The starting design was a 118-residue nanobody against NrdI, the class Ib ribonucleoside-diphosphate reductase assembly flavoprotein of an unclassified Corynebacterium. Every structure and binding outcome described here was computed rather than measured.

Target sequence: MRPRIHYWSSNSRNTAALAGKLTTPTIRLGDDTIDDYTVLMTPTYEMPRQGDFIPRAVRSWLGRNGQWVIGVIGTGNRSFGCTFCQAAHDIADALHVPVLYRCELMGAPADIAAIDTGLRQHWKYLQHLRHPSPTT

Starting nanobody: QVQLQESGGGLVQAGGSLRLSCAASGTLSSIFNMGWYRQAPGKERELVAGITRSGRTFYADSVKSRFTISRDNAKNTVYLQMNSLKPEDTAVYYCAAILFSGRGSSYWGQGTQVTVSS

Predicted starting complex, target first:
């Protein structure tokens, strides 16, 4: 399977802008149910109530599709300090997959290159994280 | 931040063995999900072996049973034991951390040449 990203973007549009710059196929997540591996790209909910940093749309999508997520990319604003990309960290911990990249805002050219190249180079490795080989 | 340094490459006769090392610095007691890749001239870089944070290992079919990946957490070092080497194993071997974020960036080592003569 070729690399791909499912993303969600808030009203700030930074994650959507980043997705639009990547050469890796990106899909805005919604009510879909998927049937193959993907990487999740998500912002952090910037003003969380009660410490829940995961956007509601992302949480709902993960309930249907989380078994296919092989890595997480976080987007955010470093002015939030210790909670920068916290949603990505929380999701990665829950799914036992890595946070692959943390990108500030809509990303600089180096961020785009790191994401596109990293996914192409490591896609086979990442697939080993979710589905062990069957035994006979 | 992680820095990776490979060692152990060289020239070896077919059927011989080599042991590659990858020393990671910048993370005291943790090793990220780690892997060995290789790139032969004119070919794309390919996965050879991986070891997860939890210690689970996996291999490309072309090296299964001949290569063994392992980790020494006390030294923050990952190893690739390569036995029964073949000329098609000739490549530059790269160690990688499977993480490419800006502040916890995944990195490649500089590579170590392995040359297997027939």
């Amino acid at each position: 399977m070729r690399p791909r990203i499912h993303y969600w973007s808030s009203n700030s549009r930074n994650t959507a802008a980043l997705a639009g710059k990547l050469t890796t196929p990106t899909i805005r997540l919604g009510d879909d149910t998927i049937d193959d591996y993907t990487v999740l790209m998500t912002p952090t909910y910037e003003m969380p109530r009660q410490g829940d940093f995961i956007p509601r749309a992302v949480r709902s999508w993960l309930g249907r599709n989380g078994q296919w997520v092989i890595g997480v990319i976080g987007t955010g604003n470093r002015s939030f300090g210790c909670t920068f990309c916290q949603a990505a960290h929380d999701i990665a911990d829950a799914l036992h997959v890595p946070v692959l990249y943390r990108c500030e805002l809509m990303g600089a050219p180096a961020d785009i290159a790191a994401i596109d190249t990293g996914l192409r180079q490591h896609w086979k490795y990442l697939q080993h994280l979710r589905h062990p080989s069957p035994t006979t | 931040q992680v820095q990776l340094q490979e060692s152990g490459g060289g020239l070896v006769q077919a059927g011989g063995s080599l042991r590659l090392s990858c020393a990671a610095s910048g993370t005291l007691s943790s090793i990220f999900n780690m892997g060995w890749y290789r790139q032969a001239p004119g070919k794309e870089r390919e996965l050879v072996a991986g070891i997860t944070r939890s210690g689970r290992t996996f291999y490309a079919d072309s090296v299964k049973s001949r290569f063994t990946i392992s980790r020494d957490n006390a030294k923050n070092t990952v190893y690739l034991q390569m036995n029964s080497l073949k000329p098609e194993d000739t490549a530059v071997y790269y160690c990688a951390a499977i993480l490419f974020s800006g502040r916890g960036s995944s990195y490649w080592g500089q590579g170590t040449q392995v040359t297997v003569s027939s």

Numbering runs sequentially along each chain, not by an antibody scheme. The nanobody sat against a target helix, surrounding its Y125 with N33, L47, F58 and I98. Framework residues Y37 and W108 hydrogen-bonded to target H122 and Q121, respectively. In CDR3, F100 lay between that helix and a neighbouring strand, and the loop's backbone paired with that of target L100.

The first mutant, F58Y+A96I, was predicted to bind far worse than the start, which remained the running best. Binder F58 had rested against target Y125 and H128, while A96 only grazed target H122. The added hydroxyl or the bulkier isoleucine may have crowded the helix, but no reliable pose emerged to show it.

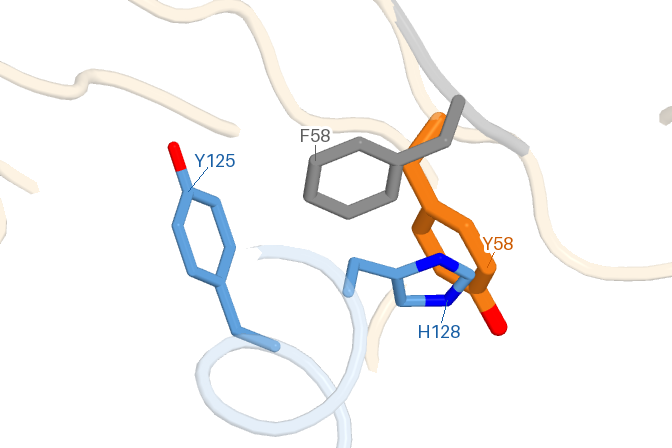
F58Y laid onto the earlier pose, with the old side chain in gray, the new one in orange and target Y125 and H128 in blue. Only one of the repeated predictions is pictured each time, with dashes for its possible hydrogen bonds; the discussion ignores those that don't recur across predictions.

With L99V+S101P, predicted binding was essentially unchanged, and the start was kept. Proline has no backbone NH to donate, and binder position 101 traded its hydrogen bond with target L100 for packing against target V99. Binder F100 lost its backbone bond too, and the new valine made no lasting contact. That particular backbone pairing appeared dispensable.

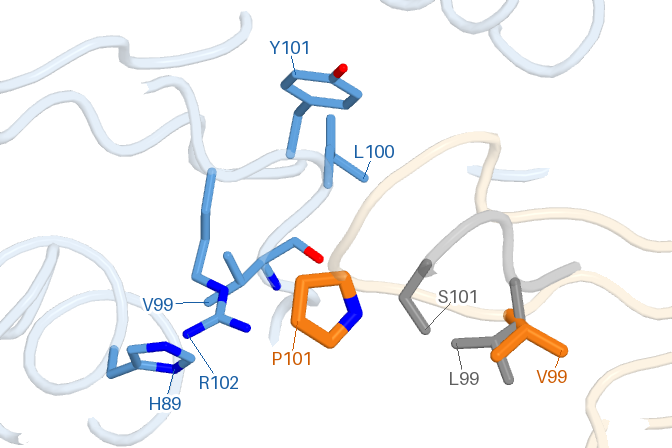
S101P and L99V beside target V99, L100 and Y101, with the old binder laid onto the new pose.

F58H+R103W sent computed binding sharply down and was dropped. Tryptophan removed a positive charge close to target R78, which might seem helpful, yet the complex could not be modelled with confidence. Its bulk may have been a problem, or the smaller, more polar histidine may have covered target Y125 and H128 poorly.

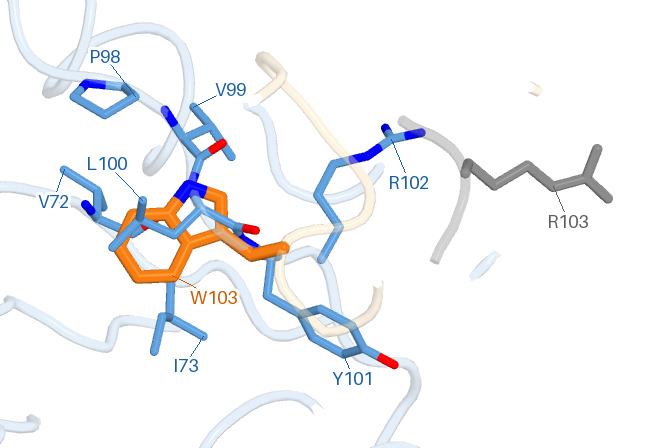
R103W laid onto the earlier pose near target V99, L100, Y101 and R102.

F32Y+S105T was predicted to bind better and became the running best. Neither position touched the target consistently, before or after, so direct contacts do not explain the gain. CDR3 did shift its pairing: binder G102 and G104 formed backbone bonds with target V99 and L100, while binder F100 gave up its own and reached target Y125. Either replacement may have favoured this loop shape.

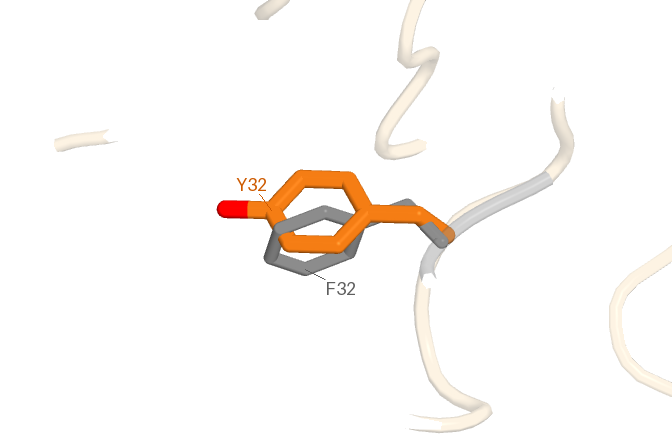
F32Y with the old binder laid onto the new pose and no target residue near enough to draw.

Predicted binding was greatly reduced by G50L+G102L, which gave no trustworthy pose and was discarded. Binder G50 had barely reached target Y125, whereas G102 had made backbone bonds with target V99 and R102. Glycine allows tight approaches and unusual backbone angles, so leucine at 102 plausibly disturbed that pairing.

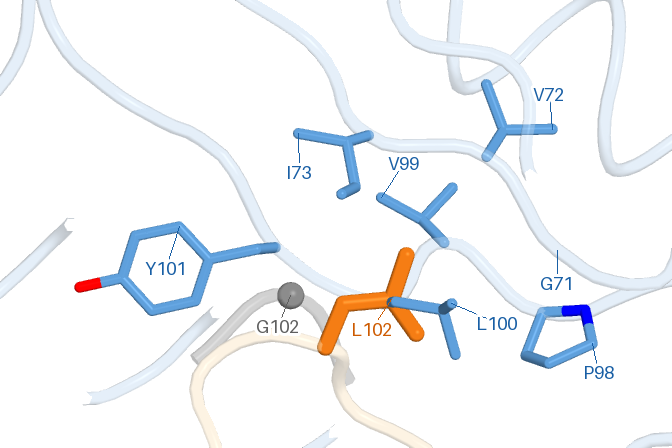
G102L laid onto the earlier pose near target I73, P98, V99 and L100.

I51V+F58L was also predicted to bind far worse than the running best, and its placement was uncertain. Binder I51 had bonded to target Y125 through its backbone, which valine could in principle do as well. The likelier cost was losing the flat F58 ring against target Y125 and H128.

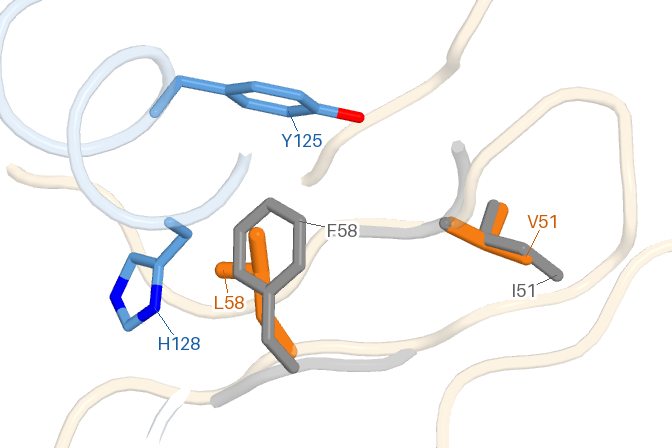
F58L and I51V laid onto the earlier pose beside target Y125 and H128.

Computed binding fell steeply with G50Y+T52S+G104K, and none of the three was kept. The mutant put a large ring close to target Y125, trimmed a threonine that had leaned on target L129, and added a charge where the binder paired with target L100. Without a dependable pose, the cause remained open.

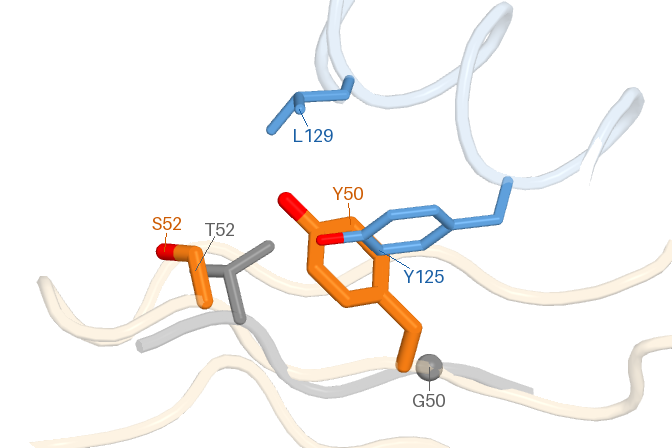
G50Y and T52S with target Y125 and L129.

I51M+S106D left predicted binding about level, so the running best stood. Methionine preserved the backbone bond to target Y125, as expected for a contact that does not use the side chain. Aspartate kept serine's hydrogen bond to target H122 and added packing there. This was perhaps offset by binder W108 leaving that histidine and binder G104 losing its backbone bond.

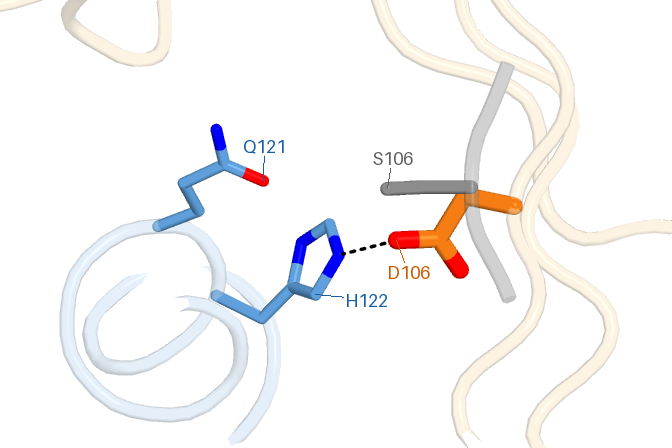
S106D beside target Q121 and H122.

G50L+I51F+G104F was predicted to boost binding and became the running best. Binder F104 kept the backbone bond to target L100 and laid its ring against target L100, Y101, A114, I115, G118 and L119. Covering this largely hydrophobic patch probably helped, though no mutant isolated it. Around target Y125 the changes were mixed: binder L50 gained packing and N33 a hydrogen bond, but M34, F51 and F58 lost their contacts with it.

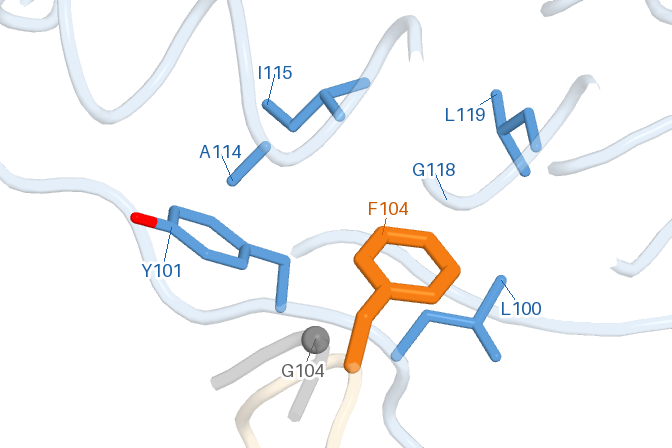
G104F among target L100, Y101, A114, I115, G118 and L119.

With L50G+F104I, computed binding went up again, making this the running best, with Y32, F51 and T105 carried along. Isoleucine covered less than phenylalanine, touching target L100 and G118, but retained the backbone bond. With glycine back at 50, binder M34 recovered its bond to target Y125, and binder Y37 and T52 settled against target H122 and L129. The gain may therefore reflect a better-seated helix more than any merit of isoleucine.

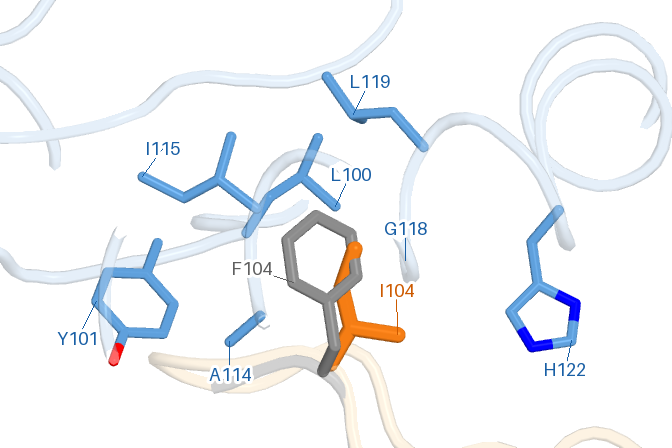
F104I with target L100, G118 and their neighbours.

G50W+F58Q+Y59S was predicted to diminish binding greatly and was set aside. Tryptophan took over the contacts with target Y125 and H128, while binder Q58 met target P132 and S133, and S59 made no regular contact. Binder M34 lost its bond to the tyrosine, and binder Y37 and L47 lost packing on target H122 and K124. The large ring seemed to wedge the helix away.

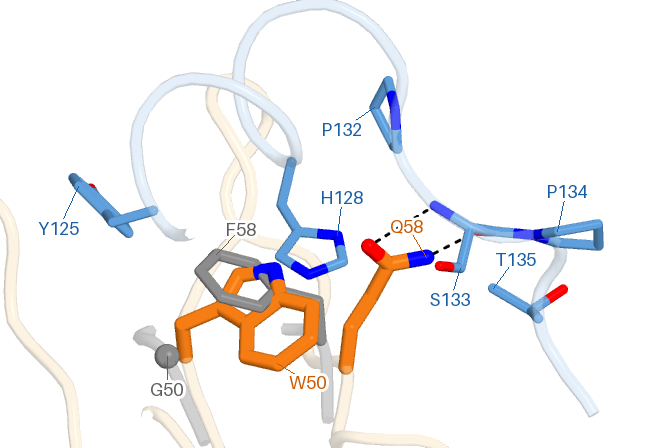
F58Q and G50W with target Y125, H128, P132 and S133.

S30N+M34V made little difference to predicted binding and was not adopted. Binder position 30 had no persistent target contact in either form. Valine at 34 made the same backbone bond to target Y125 as methionine, suggesting that the main chain's placement was what counted.

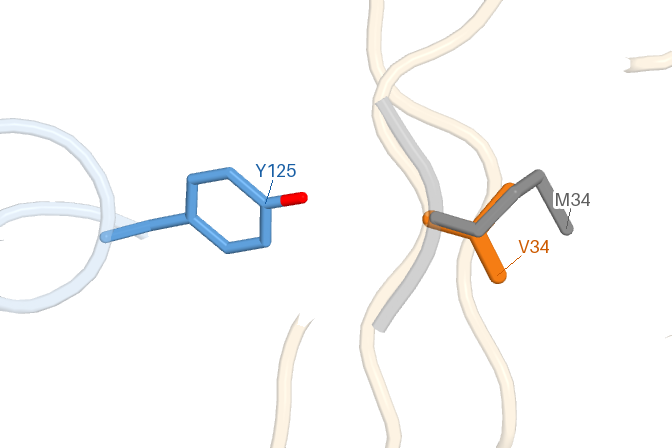
M34V beside target Y125.

T52W+F100L was predicted to bind far worse than the running best and yielded no credible pose. Binder F100 had by now nestled among target P98, L100, H122, L126 and L129, a mostly nonpolar hollow that leucine might underfill. Binder T52 also touched target L129, so tryptophan could have crowded the same area.

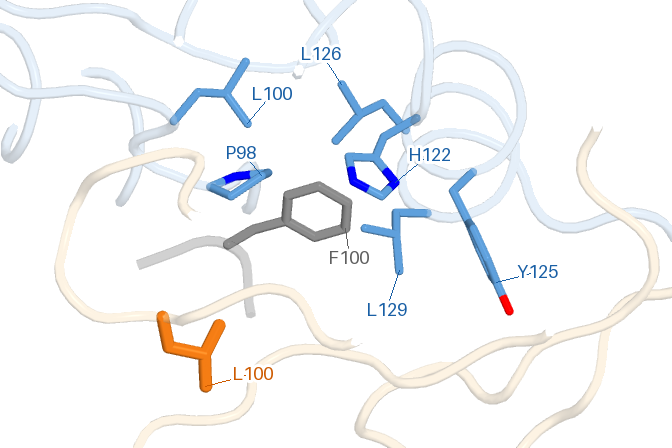
F100L among target P98, L100, H122, Y125, L126 and L129.

G50L+I98T brought a large drop in computed binding and was rejected. Threonine still touched target H122 and Y125, but offered their rings less nonpolar surface. Leucine at 50 again came with binder N33 bonding to target Y125 in place of binder M34, and binder R56 lost its bond to target H128. This time there was no new hydrophobic group at 104 that might compensate.

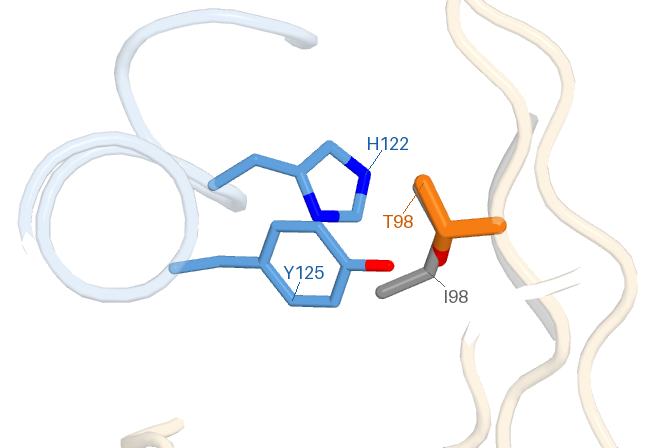
I98T against target H122 and Y125.

Predicted binding was reduced with Y59R+R103Y, leaving the running best in place. Binder position 59 only brushed target H128 either way. Binder R103 had both lain against target Y101 and hydrogen-bonded to it; tyrosine kept the packing but bonded to target R78 instead, possibly a poorer exchange.

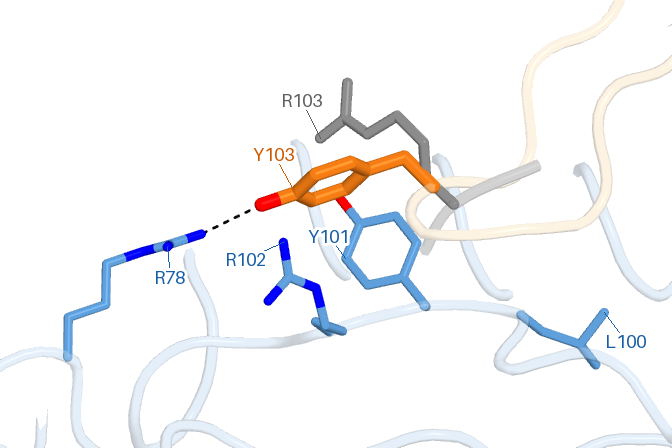
R103Y with target R78, L100, Y101 and R102.

For N33D+F51L, computed binding held roughly steady, and neither replacement was retained. Aspartate rested on target Y125 much as the similarly shaped asparagine had. Leucine maintained the backbone bond to the same tyrosine, another sign that binder position 51 did not need a ring.

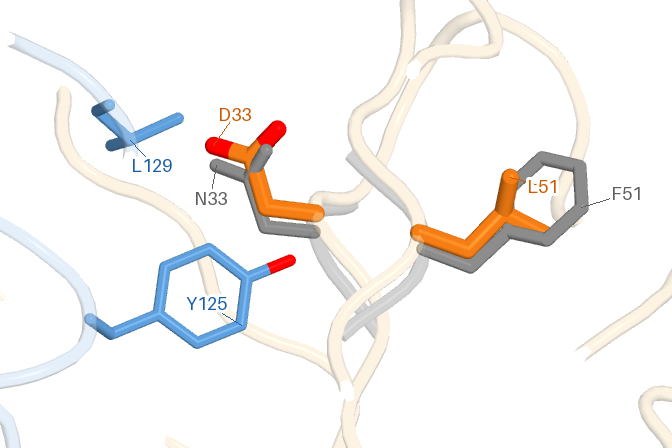
N33D and F51L with target Y125 and L129.

R103H+S106R was predicted to bind much worse, with no convincing pose, and was not kept. Histidine may have been too short to reproduce arginine's contacts with target Y101. At binder position 106, a long, charged side chain may not have fitted where serine had bonded to target H122.

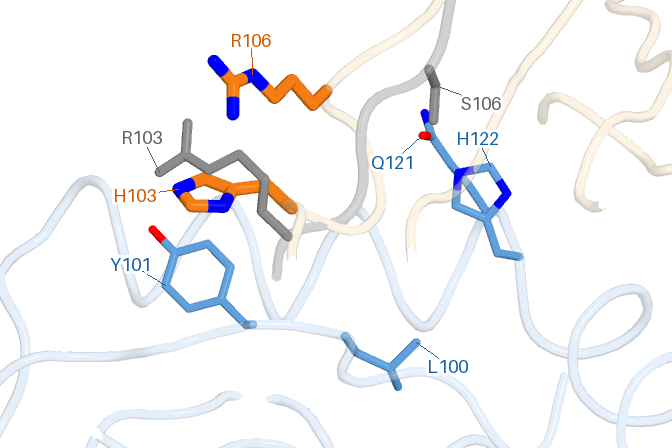
R103H and S106R with target L100, Y101, Q121 and H122.

The best design overall was the one produced by L50G+F104I. It differed from the start by F32Y+I51F+G104I+S105T, had a confidently modelled interface and was predicted to bind far better than the starting nanobody.

Final sequence: QVQLQESGGGLVQAGGSLRLSCAASGTLSSIYNMGWYRQAPGKERELVAGFTRSGRTFYADSVKSRFTISRDNAKNTVYLQMNSLKPEDTAVYYCAAILFSGRITSYWGQGTQVTVSS

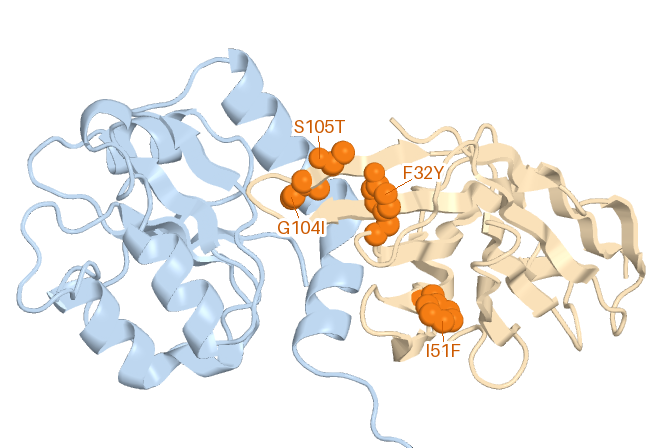
The final complex, with the target in pale blue, the binder in pale orange and side chains that differ from the start as orange spheres.

Every mutant combined replacements, so the lessons for single positions are inferences. Along the target helix, the predictions favour a close fit around H122, Y125 and H128, supplied by aromatic binder residues Y37, F58 and W108 and aliphatic L47 and I98. They also favour glycine at binder position 50, which appears to leave room for target Y125 to reach the backbone at 34 and 51. Those two positions accepted more than one hydrophobic side chain, and a short hydrogen-bonding residue at 106 suited target H122.

At target residues 98 to 102, the predictions favour a CDR3 that pairs backbone to backbone and covers the nearby nonpolar surface. On the binder, that means phenylalanine at 100, glycine at 102, arginine at 103 and a hydrophobic side chain such as isoleucine or phenylalanine at 104, perhaps with indirect support from Y32 or T105. They argue against replacing binder F58 or R103, since every mutant that did so was predicted to bind worse. They also discourage bulk at 50, where extra contact with target Y125 repeatedly came with the loss of other contacts along the helix.